The starting design is a 94-residue minibinder whose first helix lies across its target, the [ribosomal protein bS18]-alanine N-acetyltransferase from Pseudomonadota.

Target sequence: MSAPQRSPASVRQRGGAAAPGHGLRLRPMTAADLDAVIEIEHAAYGFPWTRGNFVDSLAAGHRGELLVHANGSVIGYCLAMRGVDEMHLLNLTVAPRHQRQGHACRLLDALERHCRALGIGRIWLEVRMSNAGARRLYLRRGFVETGLRRGYYPAGAAGREDALVMQLELPAGRSDAPSDALDR

Starting binder sequence: MRRRLTEEEVVQYLNNYITYYKVMFNYRNSGDPPRTSEERIEEDKEDARDELEDAIRLLAALFPGVRITVEVELETDDGGTRLRIRVSIEFLPR

The predicted pose of the binder on its target:
């Protein structure tokens, strides 16, 4: 069982200047964002993607999306490759100091909305066997384990680590995702 | 899979897949320490080739008359091993 976040005791009154929500928004990643993205990537992983990996992915037209604070700082990002009838989640990362605050879910929600708008019914990914936090997140989001790729990831000077393959089926035929089908 | 793709869509999806396989192969196999098993590197190349051929079959089913040929090779230097992918696309009339 993960330790739940306790609600803060501070509550703002509505009537007289209740603090607004914020500030968080999603926007496309571009090459200009890569200094900030690389800093987060290196802080988050022992085997980070290189700048060249991000450059190549963006240049190919893979989908890059940032979650950004109102002050302009990057909180996290998602890279995904659109296939013909599937979306392949390539990288989902939240800066370490912003983790466990629901930001990965916000990025995934955006990817799922994008998939639905395009009529894409499936998202798939690989994840390190050792990344228990990410695996738990994906399971809670409805991904199911569908395969294993042995020795897929680098793991240090002579070692490799298996990747777990996971897939999420999105409901098909929801062409009536109307504007009033809000987050409830 | 029910609708036919445009020529532009075929090119874009193919580029998406090719770049994905190159990026992931380079991530998995570049850098250090040097690969200690040529068998593993060749296996990773064959996996990439097989997956790319599956993508090509899907595209051909959705654009009848397209002919896509692909060559997947390895390039190895002091910086590591990378995939080299060459693609030829021909859109036949009709």
């Amino acid at each position: 069982m993960s330790a739940p976040q306790r609600s803060p005791a501070s509550v703002r009154q509505r009537g007289g200047a209740a603090a607004p929500g914020h500030g968080l928004r999603l926007r496309p990643m571009t090459a200009a964002d890569l200094d900030a993205v690389i800093e987060i990537e290196h802080a988050a992983y022992g085997f980070p993607w290189t700048r060249g990996n991000f450059v190549d992915s963006l240049a190919a037209g893979h989908r890059g999306e940032l979650l950004v604070h109102a002050n302009g700082s990057v909180i996290g990002y998602c890279l995904a490759m659109r296939g013909v009838d599937e979306m392949h989640l390539l990288n989902l990362t939240v800066a370490p100091r912003h983790q466990r605050q629901g930001h990965a879910c916000r990025l995934l929600d955006a990817l799922e909305r994008h998939c639905r708008a395009l009529g894409i019914g499936r998202i798939w990914l690989e994840v390190r066997m050792s990344n228990a936090g990410a695996r738990r997140l994906y399971l809670r989001r409805g991904f199911v384990e569908t395969g294993l790729r042995r020795g897929y990831y680098p793991a240090g000077a002579a070692g490799r680590e298996d990747a777990l393959v996971m897939q999420l089926e999105l409901p098909a035929g929801r062409s009536d995702a109307p504007s009033d089908a809000l987050d409830r | 899979m029910r609708r036919r793709l445009t020529e532009e869509e075929v090119v874009q999806y193919l580029n998406n897949y090719i770049t994905y396989y190159k990026v992931m192969f380079n991530y998995r196999n570049s850098g250090d320490p040097p690969r200690t098993s040529e068998e593993r590197i060749e296996e990773d190349k064959e996996d990439a080739r097989d997956e790319l051929e599956d993508a090509i079959r899907l595209l051909a089913a959705l654009f009848p008359g397209v002919r896509i040929t692909v060559e997947v090779e390895l390039e190895t230097d002091d910086g590591g091993t990378r995939l080299r992918i060459r693609v030829s696309i021909e859109f036949l009339p009709r």

Every structure and every effect on binding described here is computed, not measured.

Early in the binder's first helix, Gln12 through Tyr17 meet target residues Ala60, His62 and Met81 through Val84. Further along, binder Tyr20 rests on a target strand surface, and binder Tyr27 reaches the target loops carrying Trp49 and Tyr153. The binder's following loop and second helix add peripheral contacts.

Each mutant is made from, and compared with, the baseline, the best design so far. Below, residues belong to the binder unless marked as the target's.

## Mutant 1

Problem: What verdict would you give Tyr20 to Phe with Arg28 to Leu?

Solution: Neutral; predicted binding is flat, and the baseline stays. Phe20 loses the hydrogen bond to target Glu126 but still packs against target Met81, His88 and Leu90, suggesting that the ring matters more than its hydroxyl. Leu28 trades contacts with target Tyr152 for packing on target Tyr153 and Arg160.

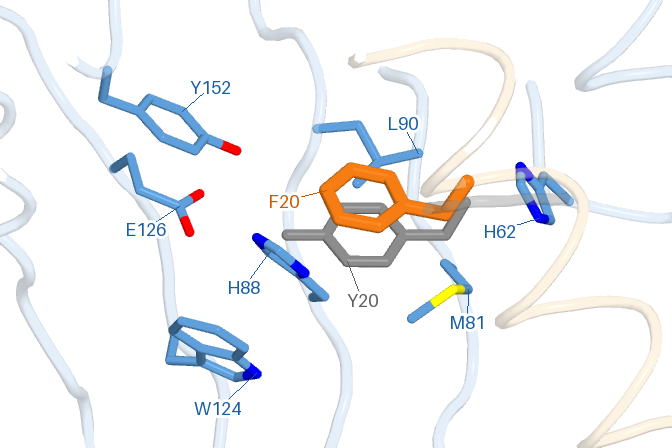
Tyr20 to Phe, with the old side chain gray, the new one orange, and target residues including Met81, His88, Leu90 and Glu126 blue. The close-ups each come from a single predicted structure, whose polar contacts are dashed; a bond that most other predictions lack is treated as absent in the text.

## Mutant 2

Problem: Can Tyr27 to Arg with Leu62 to Phe out-bind the baseline?

Solution: No, it is predicted to fall far short. Tyr27 hydrogen-bonds to the backbone of target Phe47 and packs against target Pro48, Trp49, Tyr153 and Pro154. Arg27 keeps only the tryptophan contact. Position 62, in the second helix, touches target Val84 either way, so the likelier cause is a flexible, charged chain replacing a ring among aromatics and prolines.

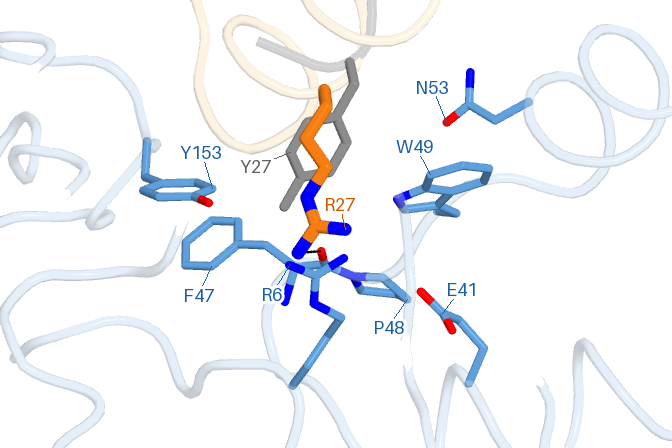
Tyr27 to Arg beside target Phe47, Pro48, Trp49 and Tyr153.

## Mutant 3

Problem: With Arg40 to Thr and Asp44 to Lys, does the binder hold on more tightly?

Solution: Seemingly not; its predicted grip loosens. Arg40, in the loop, hydrogen-bonds to the backbone of target Arg150 and Gly151, and the shorter Thr40 makes no lasting contact. Lys44, in the second helix, replaces an acid near target Arg160 with a like charge. Either change could be responsible.

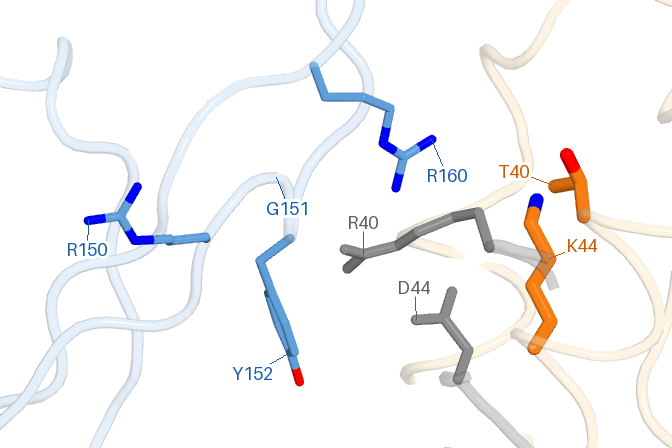
Arg40 to Thr and Asp44 to Lys near target Arg150, Gly151 and Arg160.

## Mutant 4

Problem: Rate Asn26 to Ser with Glu39 to Pro: helps, hurts, or neutral?

Solution: It helps, by prediction, and both changes enter the baseline. Asn26, in the first helix, has no stable partner, whereas Ser26 hydrogen-bonds to target Asn53. Position 39 stays clear of the target, though proline may stiffen its loop. This mutant cannot divide the credit between them.

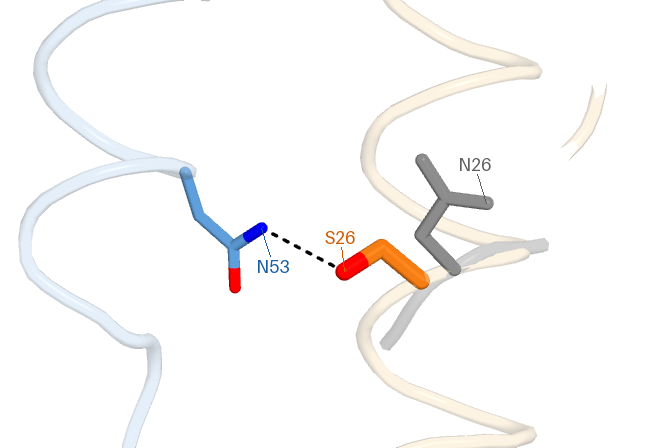
Asn26 to Ser beside target Asn53.

## Mutant 5

Problem: Where does Tyr13 to Gln with Tyr17 to Leu stand relative to the baseline?

Solution: Behind it in predicted binding, so neither change is kept. Together the tyrosines cover target Met81 through Val84. Gln13 retains a hydrogen bond to target Arg82, now through that residue's backbone, but packs only on target Gly83. Leu17 merely grazes target Met81 and loses the hydrogen bond to the backbone of target Val84. Thinner coverage of this patch probably explains the drop.

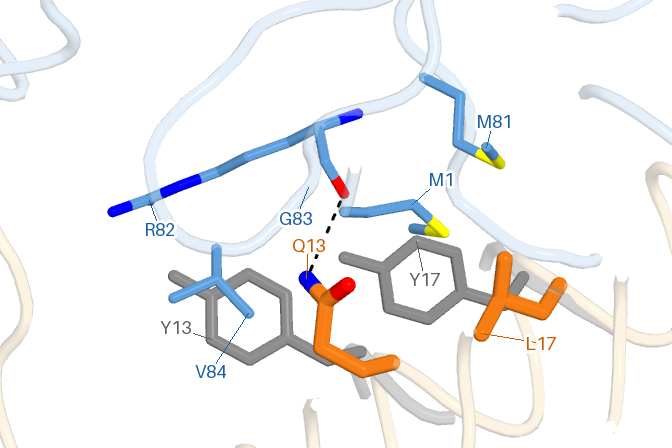
Tyr13 to Gln and Tyr17 to Leu along target Met81, Arg82, Gly83 and Val84.

## Mutant 6

Problem: Can I order Asn16 to Leu with Arg28 to Glu without worrying about losing binding?

Solution: No, predicted binding drops sharply. Leu16 packs against target Gly61, His62 and Met81 but cannot reproduce the asparagine's hydrogen bond to the backbone of target Arg82. Glu28 loses target Tyr152 and Arg160, despite a charge that might seem to suit the latter. The binder shifts, and Gln12 and Ser26 lose hydrogen bonds too, so blame is hard to assign.

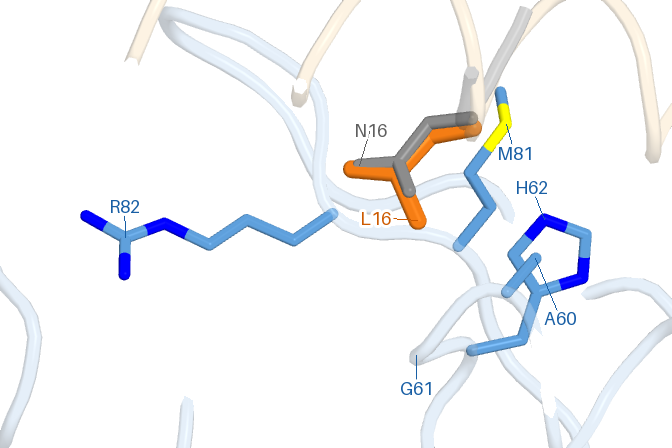
Asn16 to Leu near target Gly61, His62, Met81 and Arg82.

## Mutant 7

Problem: What is your verdict on Tyr27 to Trp with Arg28 to Tyr?

Solution: Neutral; computed binding holds level, and the baseline stands. Trp27 keeps the hydrogen bond to the backbone of target Phe47 and the packing against target Trp49 and Tyr153, so a larger aromatic seems acceptable. Tyr28 leaves target Tyr152 for target Tyr153, Pro154 and Arg160, with no net gain for the pair.

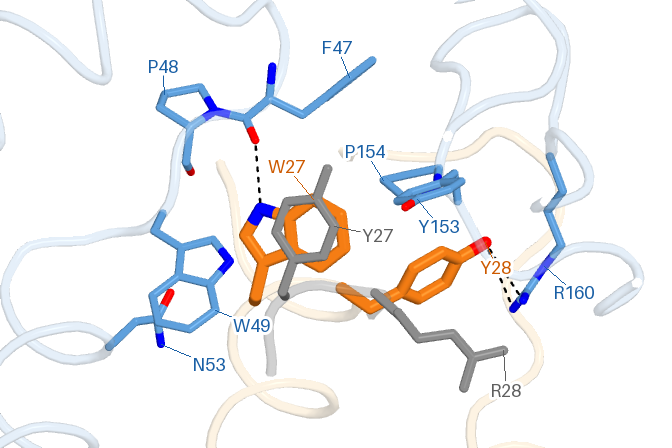
Tyr27 to Trp and Arg28 to Tyr among target Phe47, Trp49, Tyr153, Pro154 and Arg160.

## Mutant 8

Problem: Can Arg2 to Asn with Ser37 to Thr out-bind the baseline?

Solution: No, the prediction is a tie, and neither is adopted. Asn2 gives up a salt bridge with target Asp85, which may be worth little so near the chain's end. Loop position 37 has no regular target contact before or after this change.

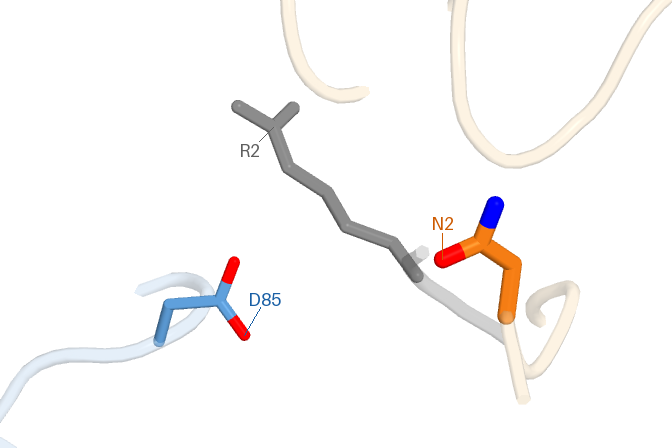
Arg2 to Asn near target Asp85.

## Mutant 9

Problem: Does the mutant with Tyr17 to Leu and Pro34 to Val grip the target more tightly?

Solution: Seemingly not; the modelled hold weakens. Leu17 packs on target Met81 but loses target Gly83 and Val84, while neighbouring Tyr13 loses its hydrogen bond to target Arg82. Loop position 34 makes no sustained contact either way. Both mutants carrying Leu17 fall behind, which suggests that the tyrosine's reach and hydroxyl matter.

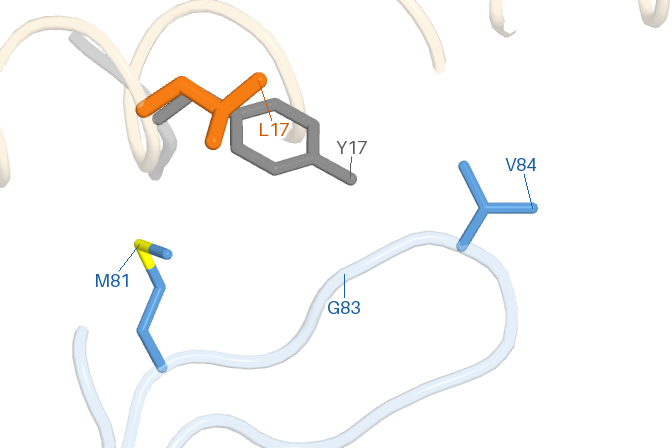
Tyr17 to Leu beside target Met81, Gly83 and Val84.

## Mutant 10

Problem: How would you rate Tyr13 to Leu with Met24 to Phe?

Solution: Neutral in the prediction, leaving the baseline unchanged. Leu13 loses the hydrogen bond to target Arg82 yet still packs against target Arg82, Gly83 and Val84, so nonpolar coverage may be enough here. Phe24, midway along the first helix, rests on target Tyr152 as the methionine does.

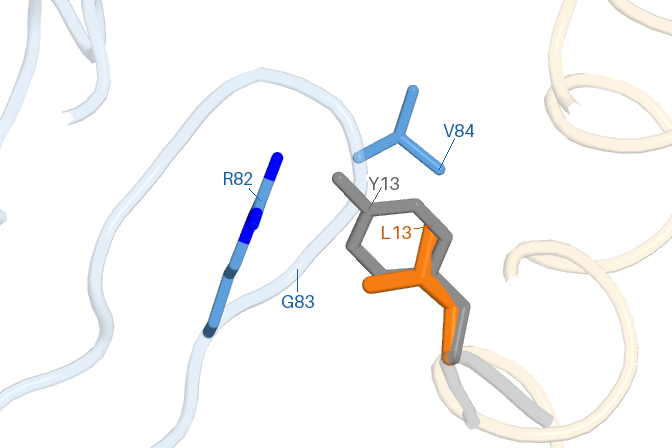
Tyr13 to Leu against target Arg82, Gly83 and Val84.

## Mutant 11

Problem: Where does Asn16 to Val with Asp44 to Tyr stand against the baseline?

Solution: Far behind in computed binding. Val16 keeps a backbone hydrogen bond to target His62 and packing on target Met81, but no longer packs on the histidine or bonds to target Arg82. Tyr44 loses the aspartate's glancing contact with target Arg160. The binder shifts, costing Gln12 and Tyr13 their hydrogen bonds. A short, branched side chain may fill position 16 poorly, though Tyr44 could contribute.

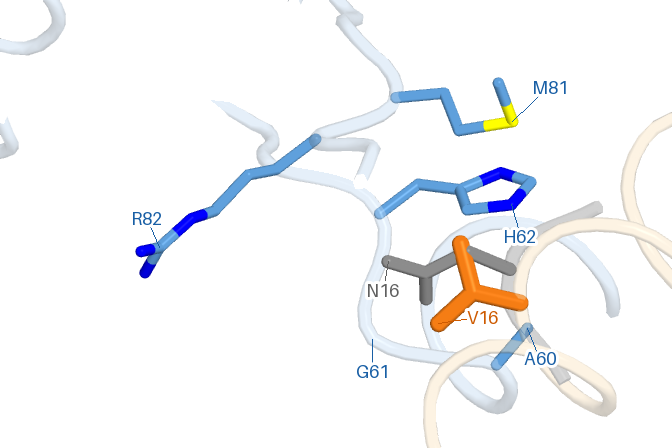
Asn16 to Val near target His62, Met81 and Arg82.

## Mutant 12

Problem: Can I order Tyr20 to Asn with Asn29 to Ser and expect to keep binding?

Solution: No, binding is predicted to fall steeply. Asn20 gains a hydrogen bond to target His88 but loses target Leu90, and the binder moves. At the end of the helix, Ser29 gives up only a faint contact with target Arg160. Since Phe20 is tolerated in mutant 1, losing the ring over this largely nonpolar surface is the likelier cause.

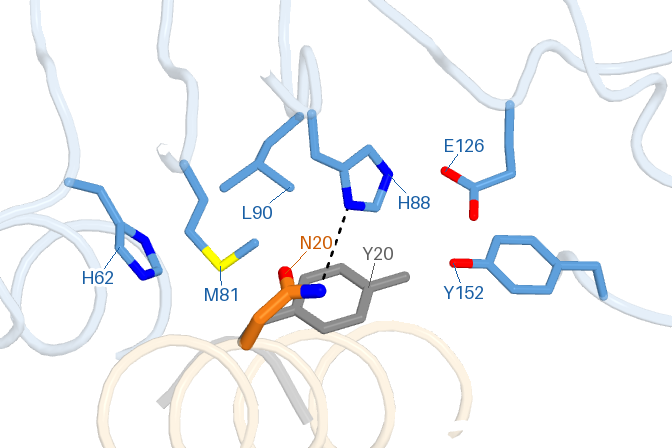
Tyr20 to Asn near target Met81, His88 and Leu90.

## Mutant 13

Problem: What verdict does Asn16 to Asp with Tyr27 to Pro deserve?

Solution: Strongly unfavourable; predicted binding goes far down. The mutant cannot be placed reliably on the target, so its contacts are unknown. Asp16 lacks the amide that can donate a hydrogen bond to the backbone of target Arg82. Pro27 removes the ring beside target Trp49 and may distort the helix. Either could be damaging.

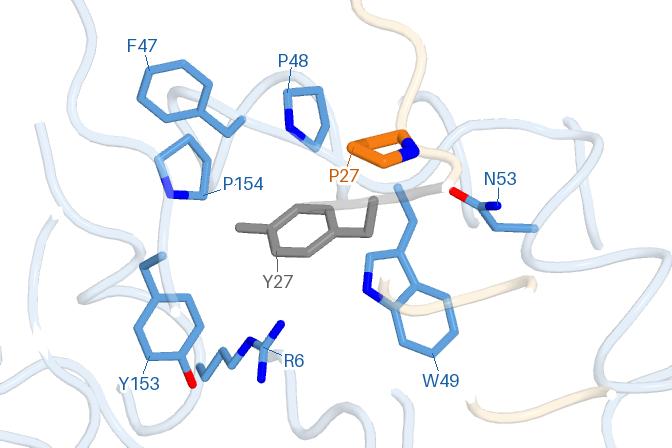
Tyr27 to Pro, with target Phe47, Pro48, Trp49 and Tyr153.

## Mutant 14

Problem: Can Ser26 to Asn with Pro33 to Gly out-bind the baseline?

Solution: No, it ties in the prediction, so Ser26 and Pro33 stay. Restoring Asn26 removes the hydrogen bond to target Asn53, while loop position 33 remains without a steady partner. This casts doubt on that bond as the source of mutant 4's gain. Pro39 may matter instead, or Gly33 may offset a loss.

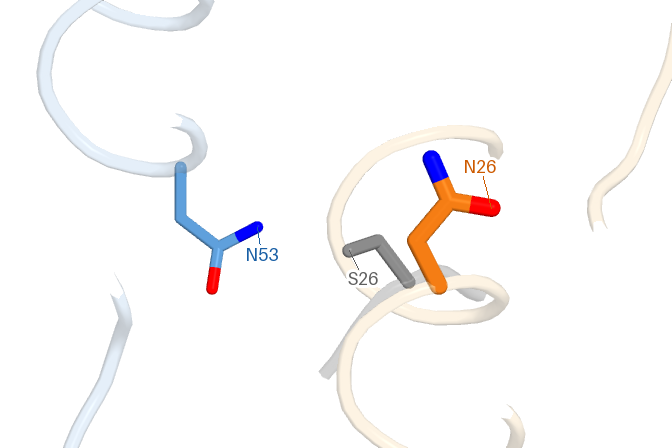
Ser26 to Asn beside target Asn53.

## Mutant 15

Problem: Do Met24 to Ala and Leu59 to Ile tighten the binder's hold?

Solution: Seemingly not; the predicted grip stays similar, and neither is retained. Ala24 only brushes target Tyr152, where methionine packs against it. Position 59, in the second helix, skims target Val84 either way. With both Ala and Phe tolerated, position 24 appears to contribute little.

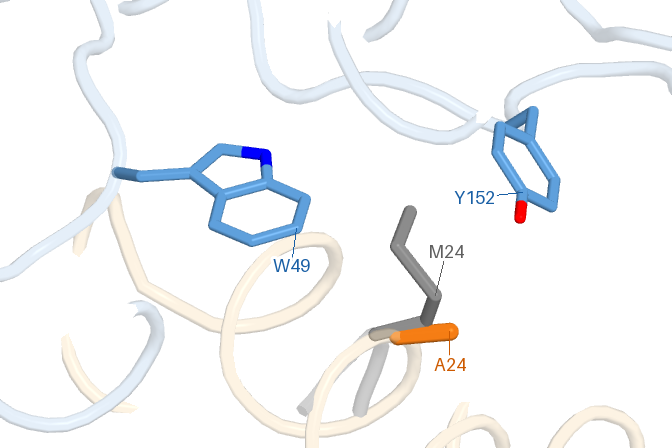
Met24 to Ala near target Trp49 and Tyr152.

## Mutant 16

Problem: Rate Gln12 to Ile with Asn29 to Asp: helps, hurts, or neutral?

Solution: It hurts predicted binding badly. Ile12 cannot make the glutamine's hydrogen bond to the backbone of target Ala60 and loses steady contact. Asp29 and Asp44 both form salt bridges with target Arg160, while Arg28 loses its backbone hydrogen bond there. Gln12 may anchor this end of the helix, although an acid at 29 could also be at fault.

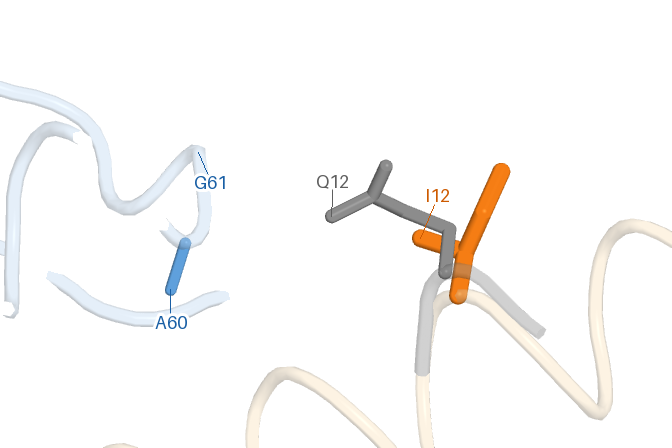
Gln12 to Ile near target Ala60 and Gly61.

## Mutant 17

Problem: Where does Asn15 to Val with Asn16 to Phe stand relative to the baseline?

Solution: Ahead in predicted binding, and both changes are kept. Val15 replaces a hydrogen bond to the backbone of target Ala60 with packing on that residue. Phe16 loses the hydrogen bond to target Arg82 but keeps its backbone bond to target His62, and spreads across target Ala60, Gly61, His62, Met81 and Arg82. A broad ring may compensate where Leu and Val do not, although their partner changes differ and Val15 may share the credit.

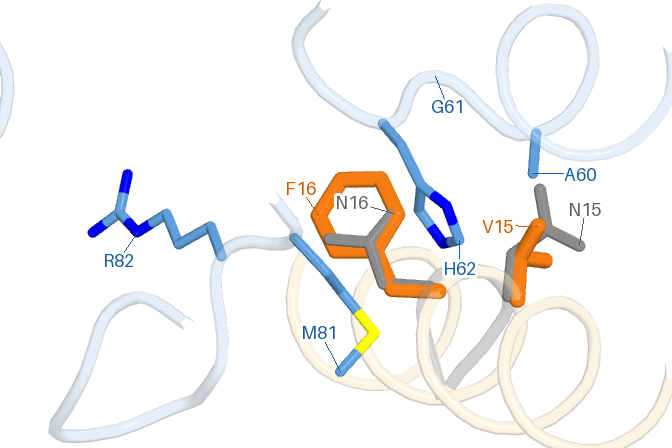
Asn16 to Phe and Asn15 to Val against target Ala60, Gly61, His62, Met81 and Arg82.

## What the predictions favor

The best design is mutant 17, carrying Val15, Phe16, Ser26 and Pro39. Its predicted binding is far better than the start's, and its interface is modelled with confidence. In that model, loop residues Arg35 through Glu38 also engage the target between Pro154 and Arg160.

Final binder sequence: MRRRLTEEEVVQYLVFYITYYKVMFSYRNSGDPPRTSEPRIEEDKEDARDELEDAIRLLAALFPGVRITVEVELETDDGGTRLRIRVSIEFLPR

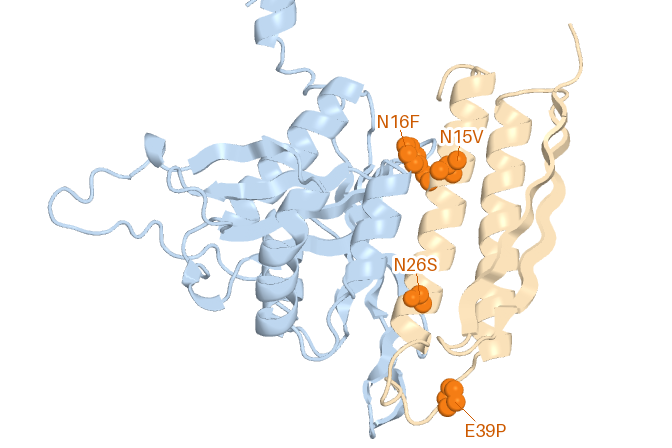
The final complex, with the target pale blue, the binder pale orange, and side chains that differ from the start as orange spheres.

Because every mutant pairs two changes, the lessons for single positions are inferences. The predictions favor aromatic rings along the first helix: Phe16, paired with Val15, at target Ala60 through His62; Tyr17 over target Met81 through Val84; Tyr or Phe at 20 on target Met81 and Leu90; and Tyr or Trp at 27 beside target Phe47 and Trp49. They also favor keeping Gln12 and Arg40, which hydrogen-bond to target backbone, Asp44 near target Arg160, and the Ser26 and Pro39 pair. Position 13 accepts Tyr or Leu, position 28 accepts Arg, Leu or Tyr, and positions 2 and 24 appear permissive.

The predictions argue against removing the rings at 17, 20 or 27, against Leu, Val or Asp at 16, and against adding acids at 28 or 29 merely to match target Arg160.